Client: A tryptophan on a loop of my target, a DUF192 domain-containing protein from the Microgenomates group, sits amid the site for my nanobody.

The target sequence is: MGRETSVVRVGQKVIEVEVARTQQEHERGLSKRMKLPPENGMFFVFTDRGQYSFWMKDMMFPLDFIWIDGDKVVEITQDVPFPETGKNITTVTPAMPIDKVIEVNGGFINSANIHIGDKFEVLN

The starting nanobody is: EVQLVESGGGLVQAGGSLGLSCSASGLSVSRYLMGWYRQAPGKQREFVARIWHDGTINYADTVKGRFTISRDNAKNTVYLQMNSLKPEDTAVYYCSSRVRGSVEYWGQGTLVTVSS

The predicted pose of the binder on its target:
């Protein structure tokens, strides 16, 4: 039942993360959760580099996506809306290959001053 | 290996109907988000219809009421029934598949030409 956690730094910002490594964990993500604390995120780790598709199905709050290849932010996707009743459900796919992604609350990238090219590291 | 193979494309007169099929292997259509997209010459690929793993269906506004997506889990096949076709529906139609956290898989496409 317990989920792996870690602490990461993106640029100068420290984020407490739950770690998703398995396909089942990737599929679940943050879906059906009511909220995510402001300094928290979910850290998705992939064995191989690829353009992994994500979606907002069953999400209940907006997300920002920080797309990482190796130790650098290579792409960001901001303010992805969660689905409203009867509306289309957003899917998100990075334009560049990645091996990690961090999901955070919508607006986080802007407030944390995160940019493409920022360094990523695992702090433990 | 995941493969998606579209079939059923062809030439049809405006107002007519055409059914497309997408046969999948290497995945189960009941577990994936399956979709249809199209790309007309000189335009970007655009969403047409999708059926989610839980059976939820979405359509682009431009095809709503005219197109129907369905799937047959036993045949591992997804269908797109296109009715009341218009010349602007002319495009190469692509089948797609994904789950959250997977790469996207695409077929090679099938050409639909709607003549006026």

Consultant: That is the target's W55, which the binder's L33, W52, H53 and R100 all touch. Numbering runs sequentially along each chain, with no antibody scheme. Every structure, gain and loss I describe is a computational estimate, not a measurement. Each variant is compared with the reference, the best design so far.

Client: Is the R100W variant a stronger or weaker binder than the starting design?

Consultant: Much weaker, by prediction. The binder's R100, in CDR3, forms a salt bridge with the target's E103, hydrogen-bonds to the backbone of H26 and W55, and lies against E27, F54 and W55. With tryptophan, no reliable binding pose emerges. Its rigid, neutral ring probably cannot replace a flexible chain with a charged tip.

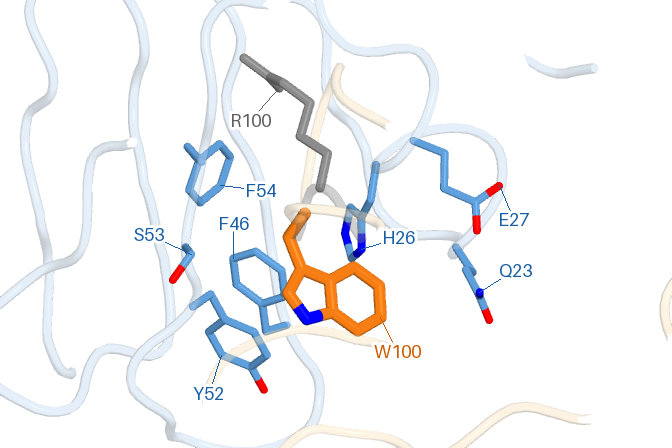
R100W near the target's H26, E27 and F54, with the old side chain gray, the new one orange and target residues blue, as in all close-ups. Here and below, any dashes link polar atoms that lie close in one sampled model; a bond that most other predictions lack is treated as absent in the text.

Client: Imagine a version that differs only by Y59L. How would its affinity compare?

Consultant: Predicted affinity is far lower, and the placement on the target becomes uncertain. The binder's Y59, in CDR2, only grazes the target's N88, so its contacts don't explain the loss.

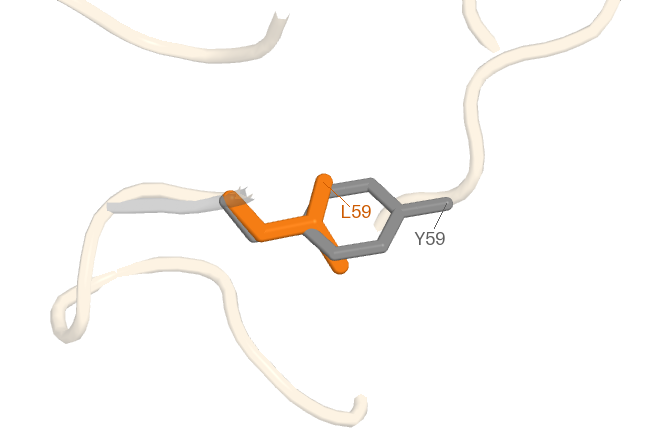
Y59L overlaid on the reference pose, with no target residue close enough to draw.

Client: Could V99N give the binder a tighter hold?

Consultant: Yes, a tighter hold is predicted. The binder's V99, in CDR3, rests against E27 on a target helix. Asparagine keeps that contact and adds a hydrogen bond, which plausibly suits the carboxylate. The gain comes despite the binder's D54 now sitting near the target's like-charged D58. The V99N variant becomes the reference.

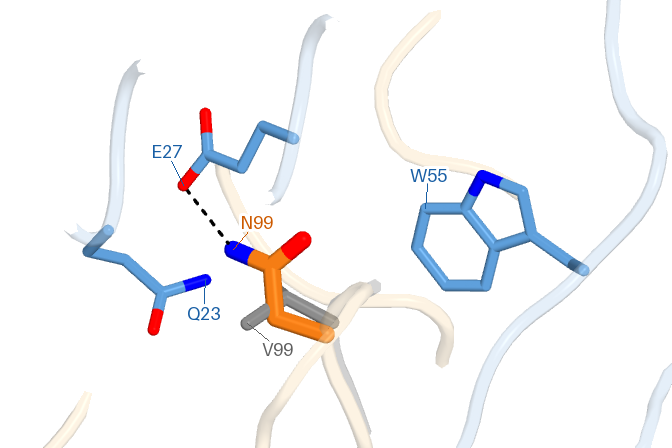
V99N with the target's Q23, E27 and W55.

Client: Is L33V a good or bad idea for binding?

Consultant: A bad idea; predicted binding drops sharply. The binder's L33, in CDR1, leans on the target's W55, and the valine variant has no dependable pose. Valine is also hydrophobic, but it is shorter and branches nearer the backbone, so it may not reach the ring.

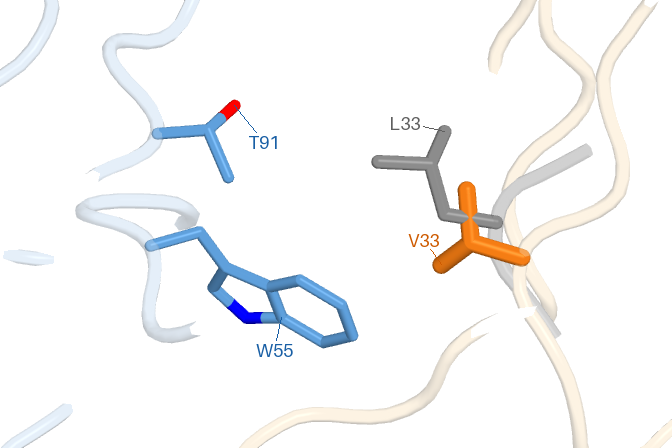
L33V with the target's W55 and T91.

Client: Does S102I make a stronger or weaker binder?

Consultant: A far weaker one in the model, with no clear docking position. The binder's S102, in CDR3, pairs its backbone with that of the target's S53. Isoleucine has the same backbone groups, so I infer that its bulk disturbs the close approach this hydrogen bonding needs.

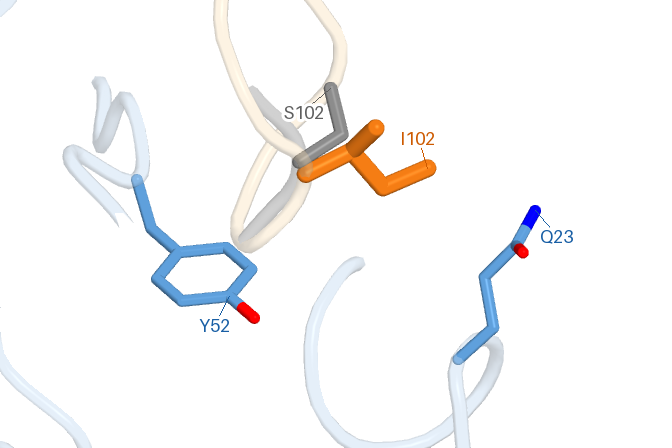
S102I with the target's Q23 and Y52.

Client: Suppose the only change is R100H. What happens to affinity?

Consultant: Computed affinity falls far below the reference. Here the binder's R100 still bridges to the target's E103, and its backbone also bonds to Q23. Histidine leaves the pose unresolved, probably because it is too short and too seldom charged to stand in for arginine.

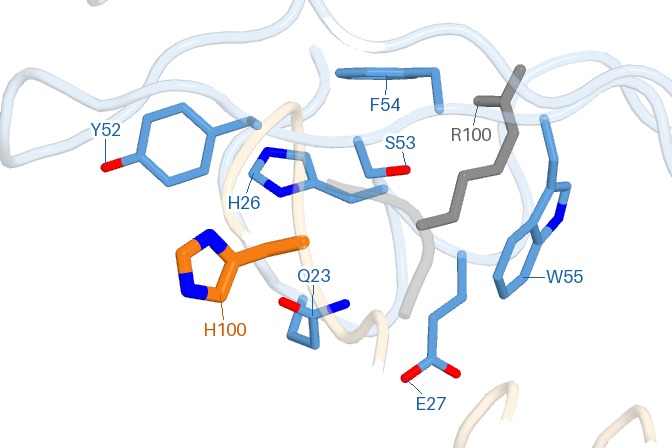
R100H overlaid on the reference pose, near the target's Q23, H26, E27 and W55.

Client: Could W52T/N99V/R100Y tighten the hold?

Consultant: No, the predicted hold is much looser, without a trustworthy pose. The binder gives up the CDR2 ring that covers the target's W55, K57 and I89, along with the hydrogen bond to E27 and the salt bridge to E103. Any of these could contribute, and this variant cannot separate them.

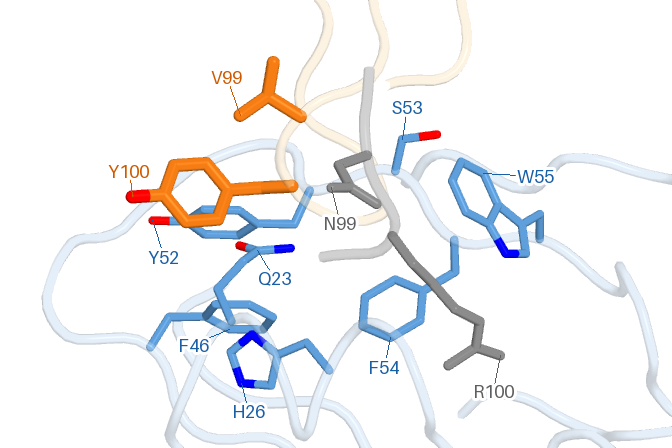
The R100Y and N99V mutations overlaid on the reference pose, near the target's Q23, H26, F54 and W55.

Client: What about R100Y alone, good idea or bad?

Consultant: Bad, with a large predicted drop and no settled pose. Tyrosine can pack and donate a hydrogen bond, but it offers the target's E103 no positive charge. This mutation alone is enough for a large loss, so the preceding triple says little about its other mutations.

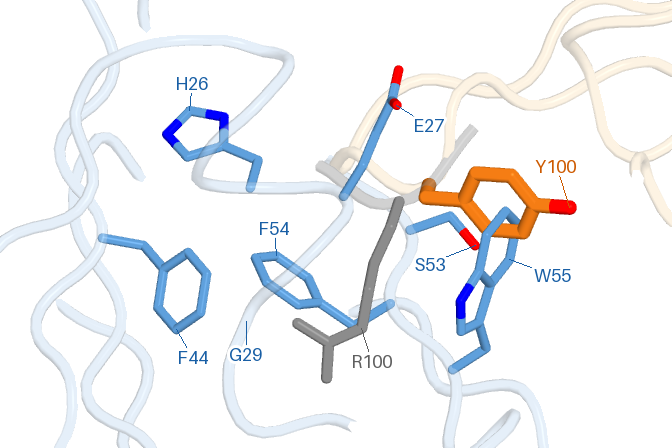
R100Y overlaid on the reference pose, near the target's H26, E27, F44 and W55.

Client: Is L33W/N58W/R100Y stronger or weaker than the reference?

Consultant: Much weaker, the predictions say, and its position is ill defined. The binder's L33 packs against the target's W55, while its N58, in CDR2, has no consistent partner. The added tryptophans do not rescue R100Y, and their own effects stay hidden.

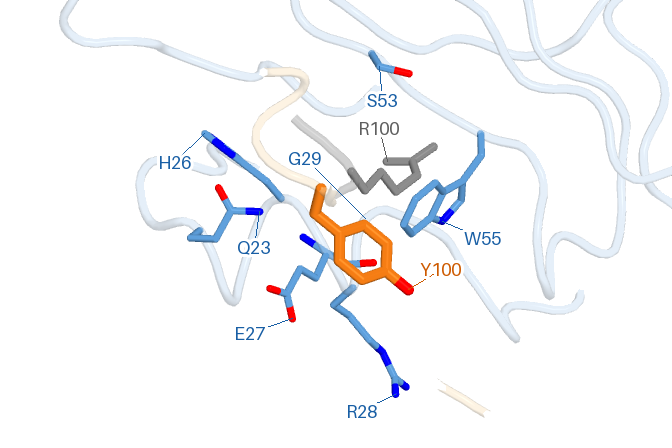
The R100Y mutation overlaid on the reference pose, near the target's Q23, H26, E27 and W55.

Client: If the binder differs only by R100F, how does affinity compare?

Consultant: It is expected to be far lower, with no convincing complex. Phenylalanine might seem to suit the target's aromatic F54 and W55, but its side chain can neither bond to the W55 backbone nor pair with E103. Packing alone appears insufficient here.

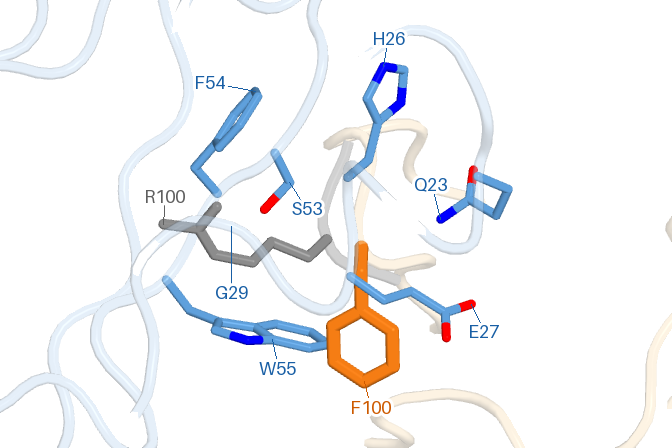
R100F overlaid on the reference pose, near the target's H26, E27, F54 and W55.

Client: Might G101S give a firmer grip?

Consultant: No, the modelled grip is much looser and the pose doubtful. The binder's G101, in CDR3, hydrogen-bonds backbone to backbone with the target's S53. Glycine fits tight spaces and adopts angles that other residues resist, so even serine may crowd or distort this stretch.

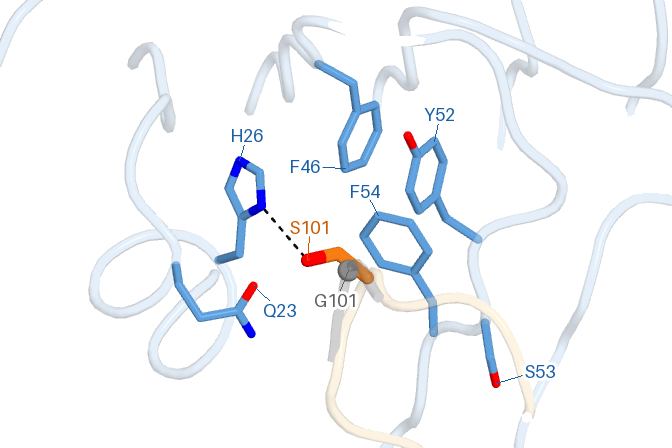
G101S with the target's F46, Y52, S53 and F54.

Client: And W52F, good idea or bad?

Consultant: A good idea; predicted affinity rises. The binder's F52 covers the target's W55, K57 and I89 just as tryptophan does. Nearby, the binder's N58 now touches the target's N88 and bonds to the I89 backbone, and the Y59 backbone bonds to N88. The binder's D54 also loses its close approach to the target's D58. The smaller ring may let CDR2 settle more snugly. W52F joins V99N in the reference.

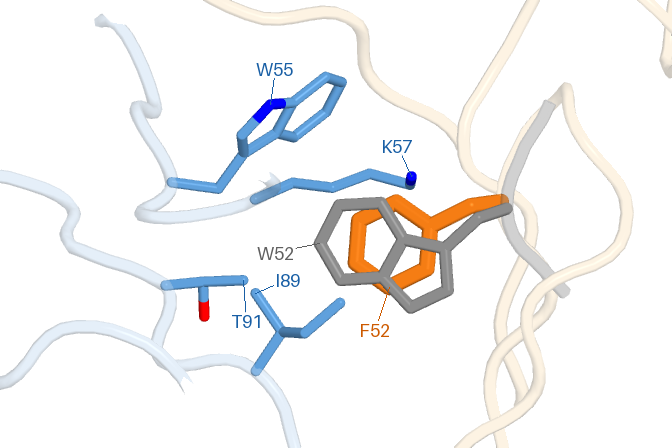
W52F with the target's W55, K57, I89 and T91.

Client: On this reference, is R100Y a stronger or weaker binder?

Consultant: Far weaker by prediction, again without a credible pose. The binder's R100 still links the target's helix at Q23, H26 and E27 with W55 and E103. The better CDR2 fit apparently cannot make up for losing that network.

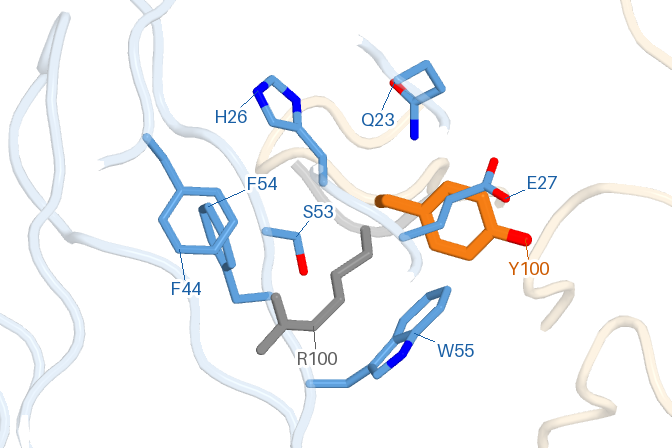
R100Y overlaid on the reference pose, near the target's H26, E27, F54 and W55.

Client: Picture the reference with just R100I. Where does affinity land?

Consultant: Much lower, as computed, and the docking is uncertain. Isoleucine has no bulky ring, yet it too lacks arginine's reach and its charge for the target's E103. That suggests ring bulk is not the whole problem with the other replacements.

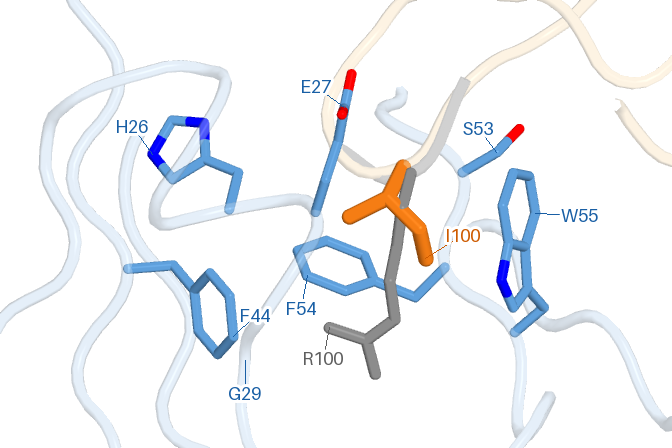
R100I with the target's H26, E27, F54 and W55.

Client: Could D54N strengthen the hold?

Consultant: No, the predicted hold loosens greatly, and no pose is well supported. The binder's D54, in CDR2, forms a salt bridge with the target's K57. Asparagine has nearly the same shape but is neutral, which points to the charge as what matters.

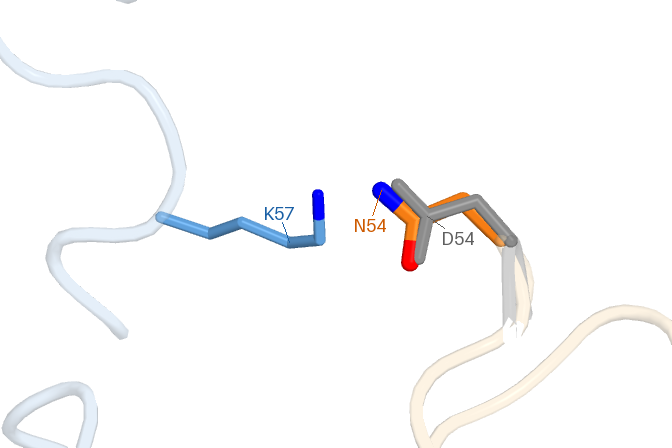
D54N overlaid on the reference pose, beside the target's K57.

Client: Is R98F a good or bad move for binding?

Consultant: A good one; binding is predicted to improve. The binder's R98, in CDR3, hydrogen-bonds to the target's S53 and T91. Phenylalanine gives up those bonds but packs against both residues, plus F54 and W55. The binder's H53 also gains contact with the target's K57, while its E104 loses a hydrogen bond to T93. Covering this partly aromatic patch seems worth more than the polar bonds. The reference now includes R98F.

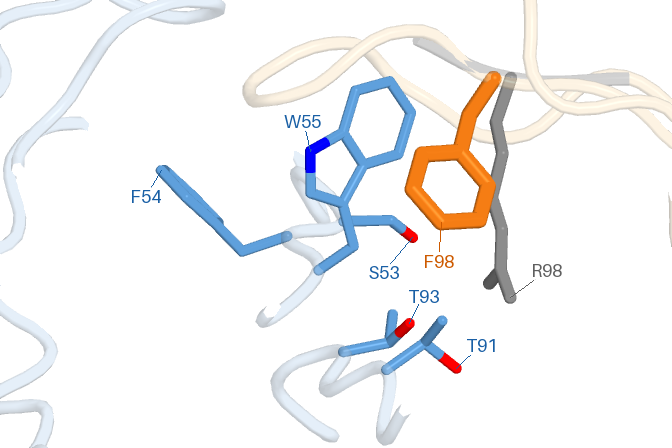
R98F with the target's S53, F54, W55, T91 and T93.

Client: Does L33I/G101Y/S102N come out stronger or weaker?

Consultant: Much weaker in the predictions, with no reliable placement. It reshapes the binder's contact with the target's W55 and enlarges both residues that pair with the S53 backbone. Crowding at G101 would fit the G101S result, but no single mutation can be blamed.

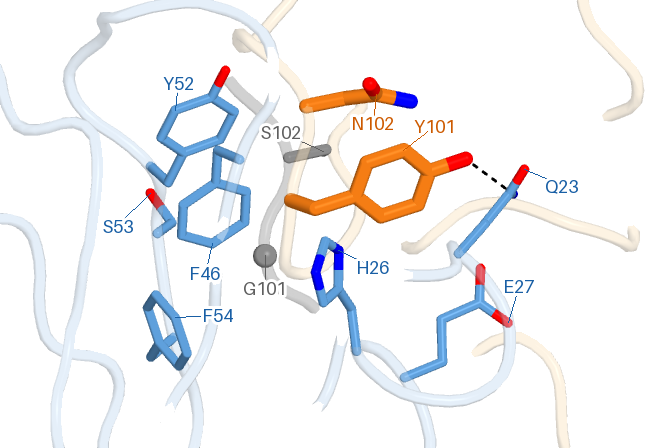
The G101Y and S102N mutations with the target's Q23, Y52, S53 and F54.

Client: Imagine changing only F52K. How would affinity compare?

Consultant: Predicted affinity is far lower, and the pose becomes indefinite. The binder loses a flat ring against the target's W55, K57 and I89, and gains a positive charge near K57. Lost packing and repulsion are both plausible causes.

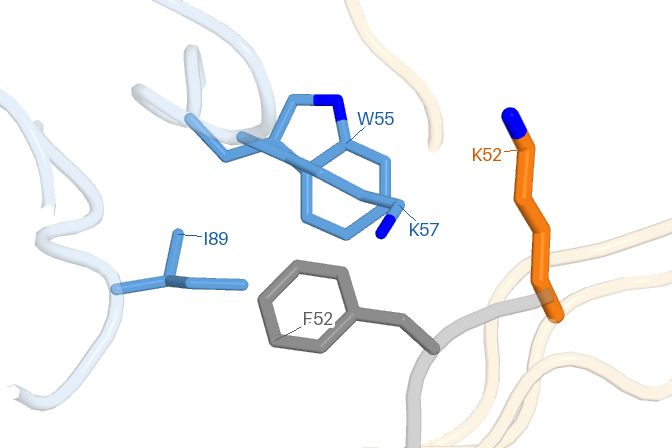
F52K with the target's W55, K57 and I89.

Client: Could R50E/T56Q/N99L give a tighter hold?

Consultant: Yes, the model predicts a tighter hold, and this becomes the reference. In the binder's CDR2, R50 hydrogen-bonds to the backbone of the target's I89, whereas E50 only brushes I89 and T91. Q56 packs against I89, where T56 makes only glancing contact with it and K57. The binder's N99, by now just resting on the target's E27, gives way to a leucine against Q23, and R100 stops packing on H26. New packing may outweigh the lost bond, but the credit belongs to the set.

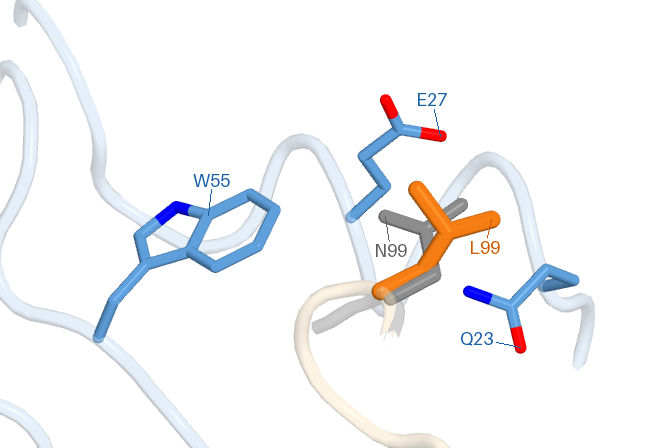
The N99L mutation with the target's Q23, E27 and W55.

Client: Which design is best overall?

Consultant: That one, which carries R50E/W52F/T56Q/R98F/V99L relative to the start. Its predicted binding is far better than the starting design's, and its interface is modelled with confidence.

Its sequence is: EVQLVESGGGLVQAGGSLGLSCSASGLSVSRYLMGWYRQAPGKQREFVAEIFHDGQINYADTVKGRFTISRDNAKNTVYLQMNSLKPEDTAVYYCSSFLRGSVEYWGQGTLVTVSS

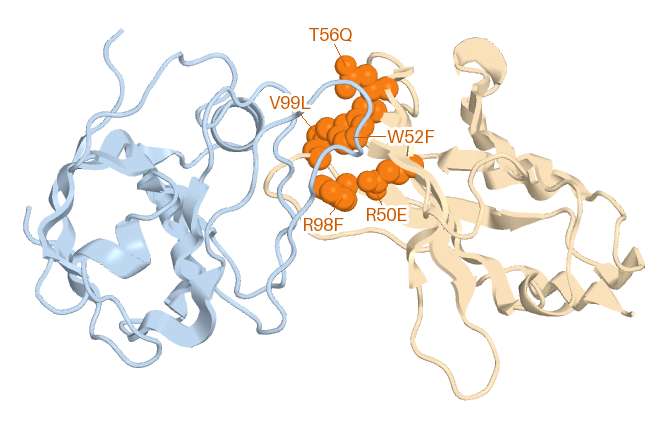
The final complex, with the target pale blue, the binder pale orange and side chains that differ from the start as orange spheres.

Client: So what does this target want from a binder?

Consultant: The predictions favor a hydrophobic cover around the target's W55, supplied by the binder's L33, F52 and F98. Leucine beats valine at 33, and phenylalanine beats both tryptophan and lysine at 52.

They also favor matched charges: the binder's R100 with the target's E103, and its D54 with K57. Every replacement tried at those positions brings a large predicted loss. In the final model the binder's R31 also pairs with the target's E27, though no variant tests it.

The binder's G101 and S102 are best left small for backbone pairing with the target's S53. Its Y59 is worth keeping too, for reasons less clear, and with N58 it ends up bonding to the target's N88 and I89 loop. Binder positions 50, 56 and 99 have more latitude, with glutamate, glutamine and leucine favored as a group.

What the predictions advise against is neutralizing either tested salt bridge, enlarging the residues along the target's S53, or putting a shorter chain at binder position 33 or a lysine at 52 beside the target's W55.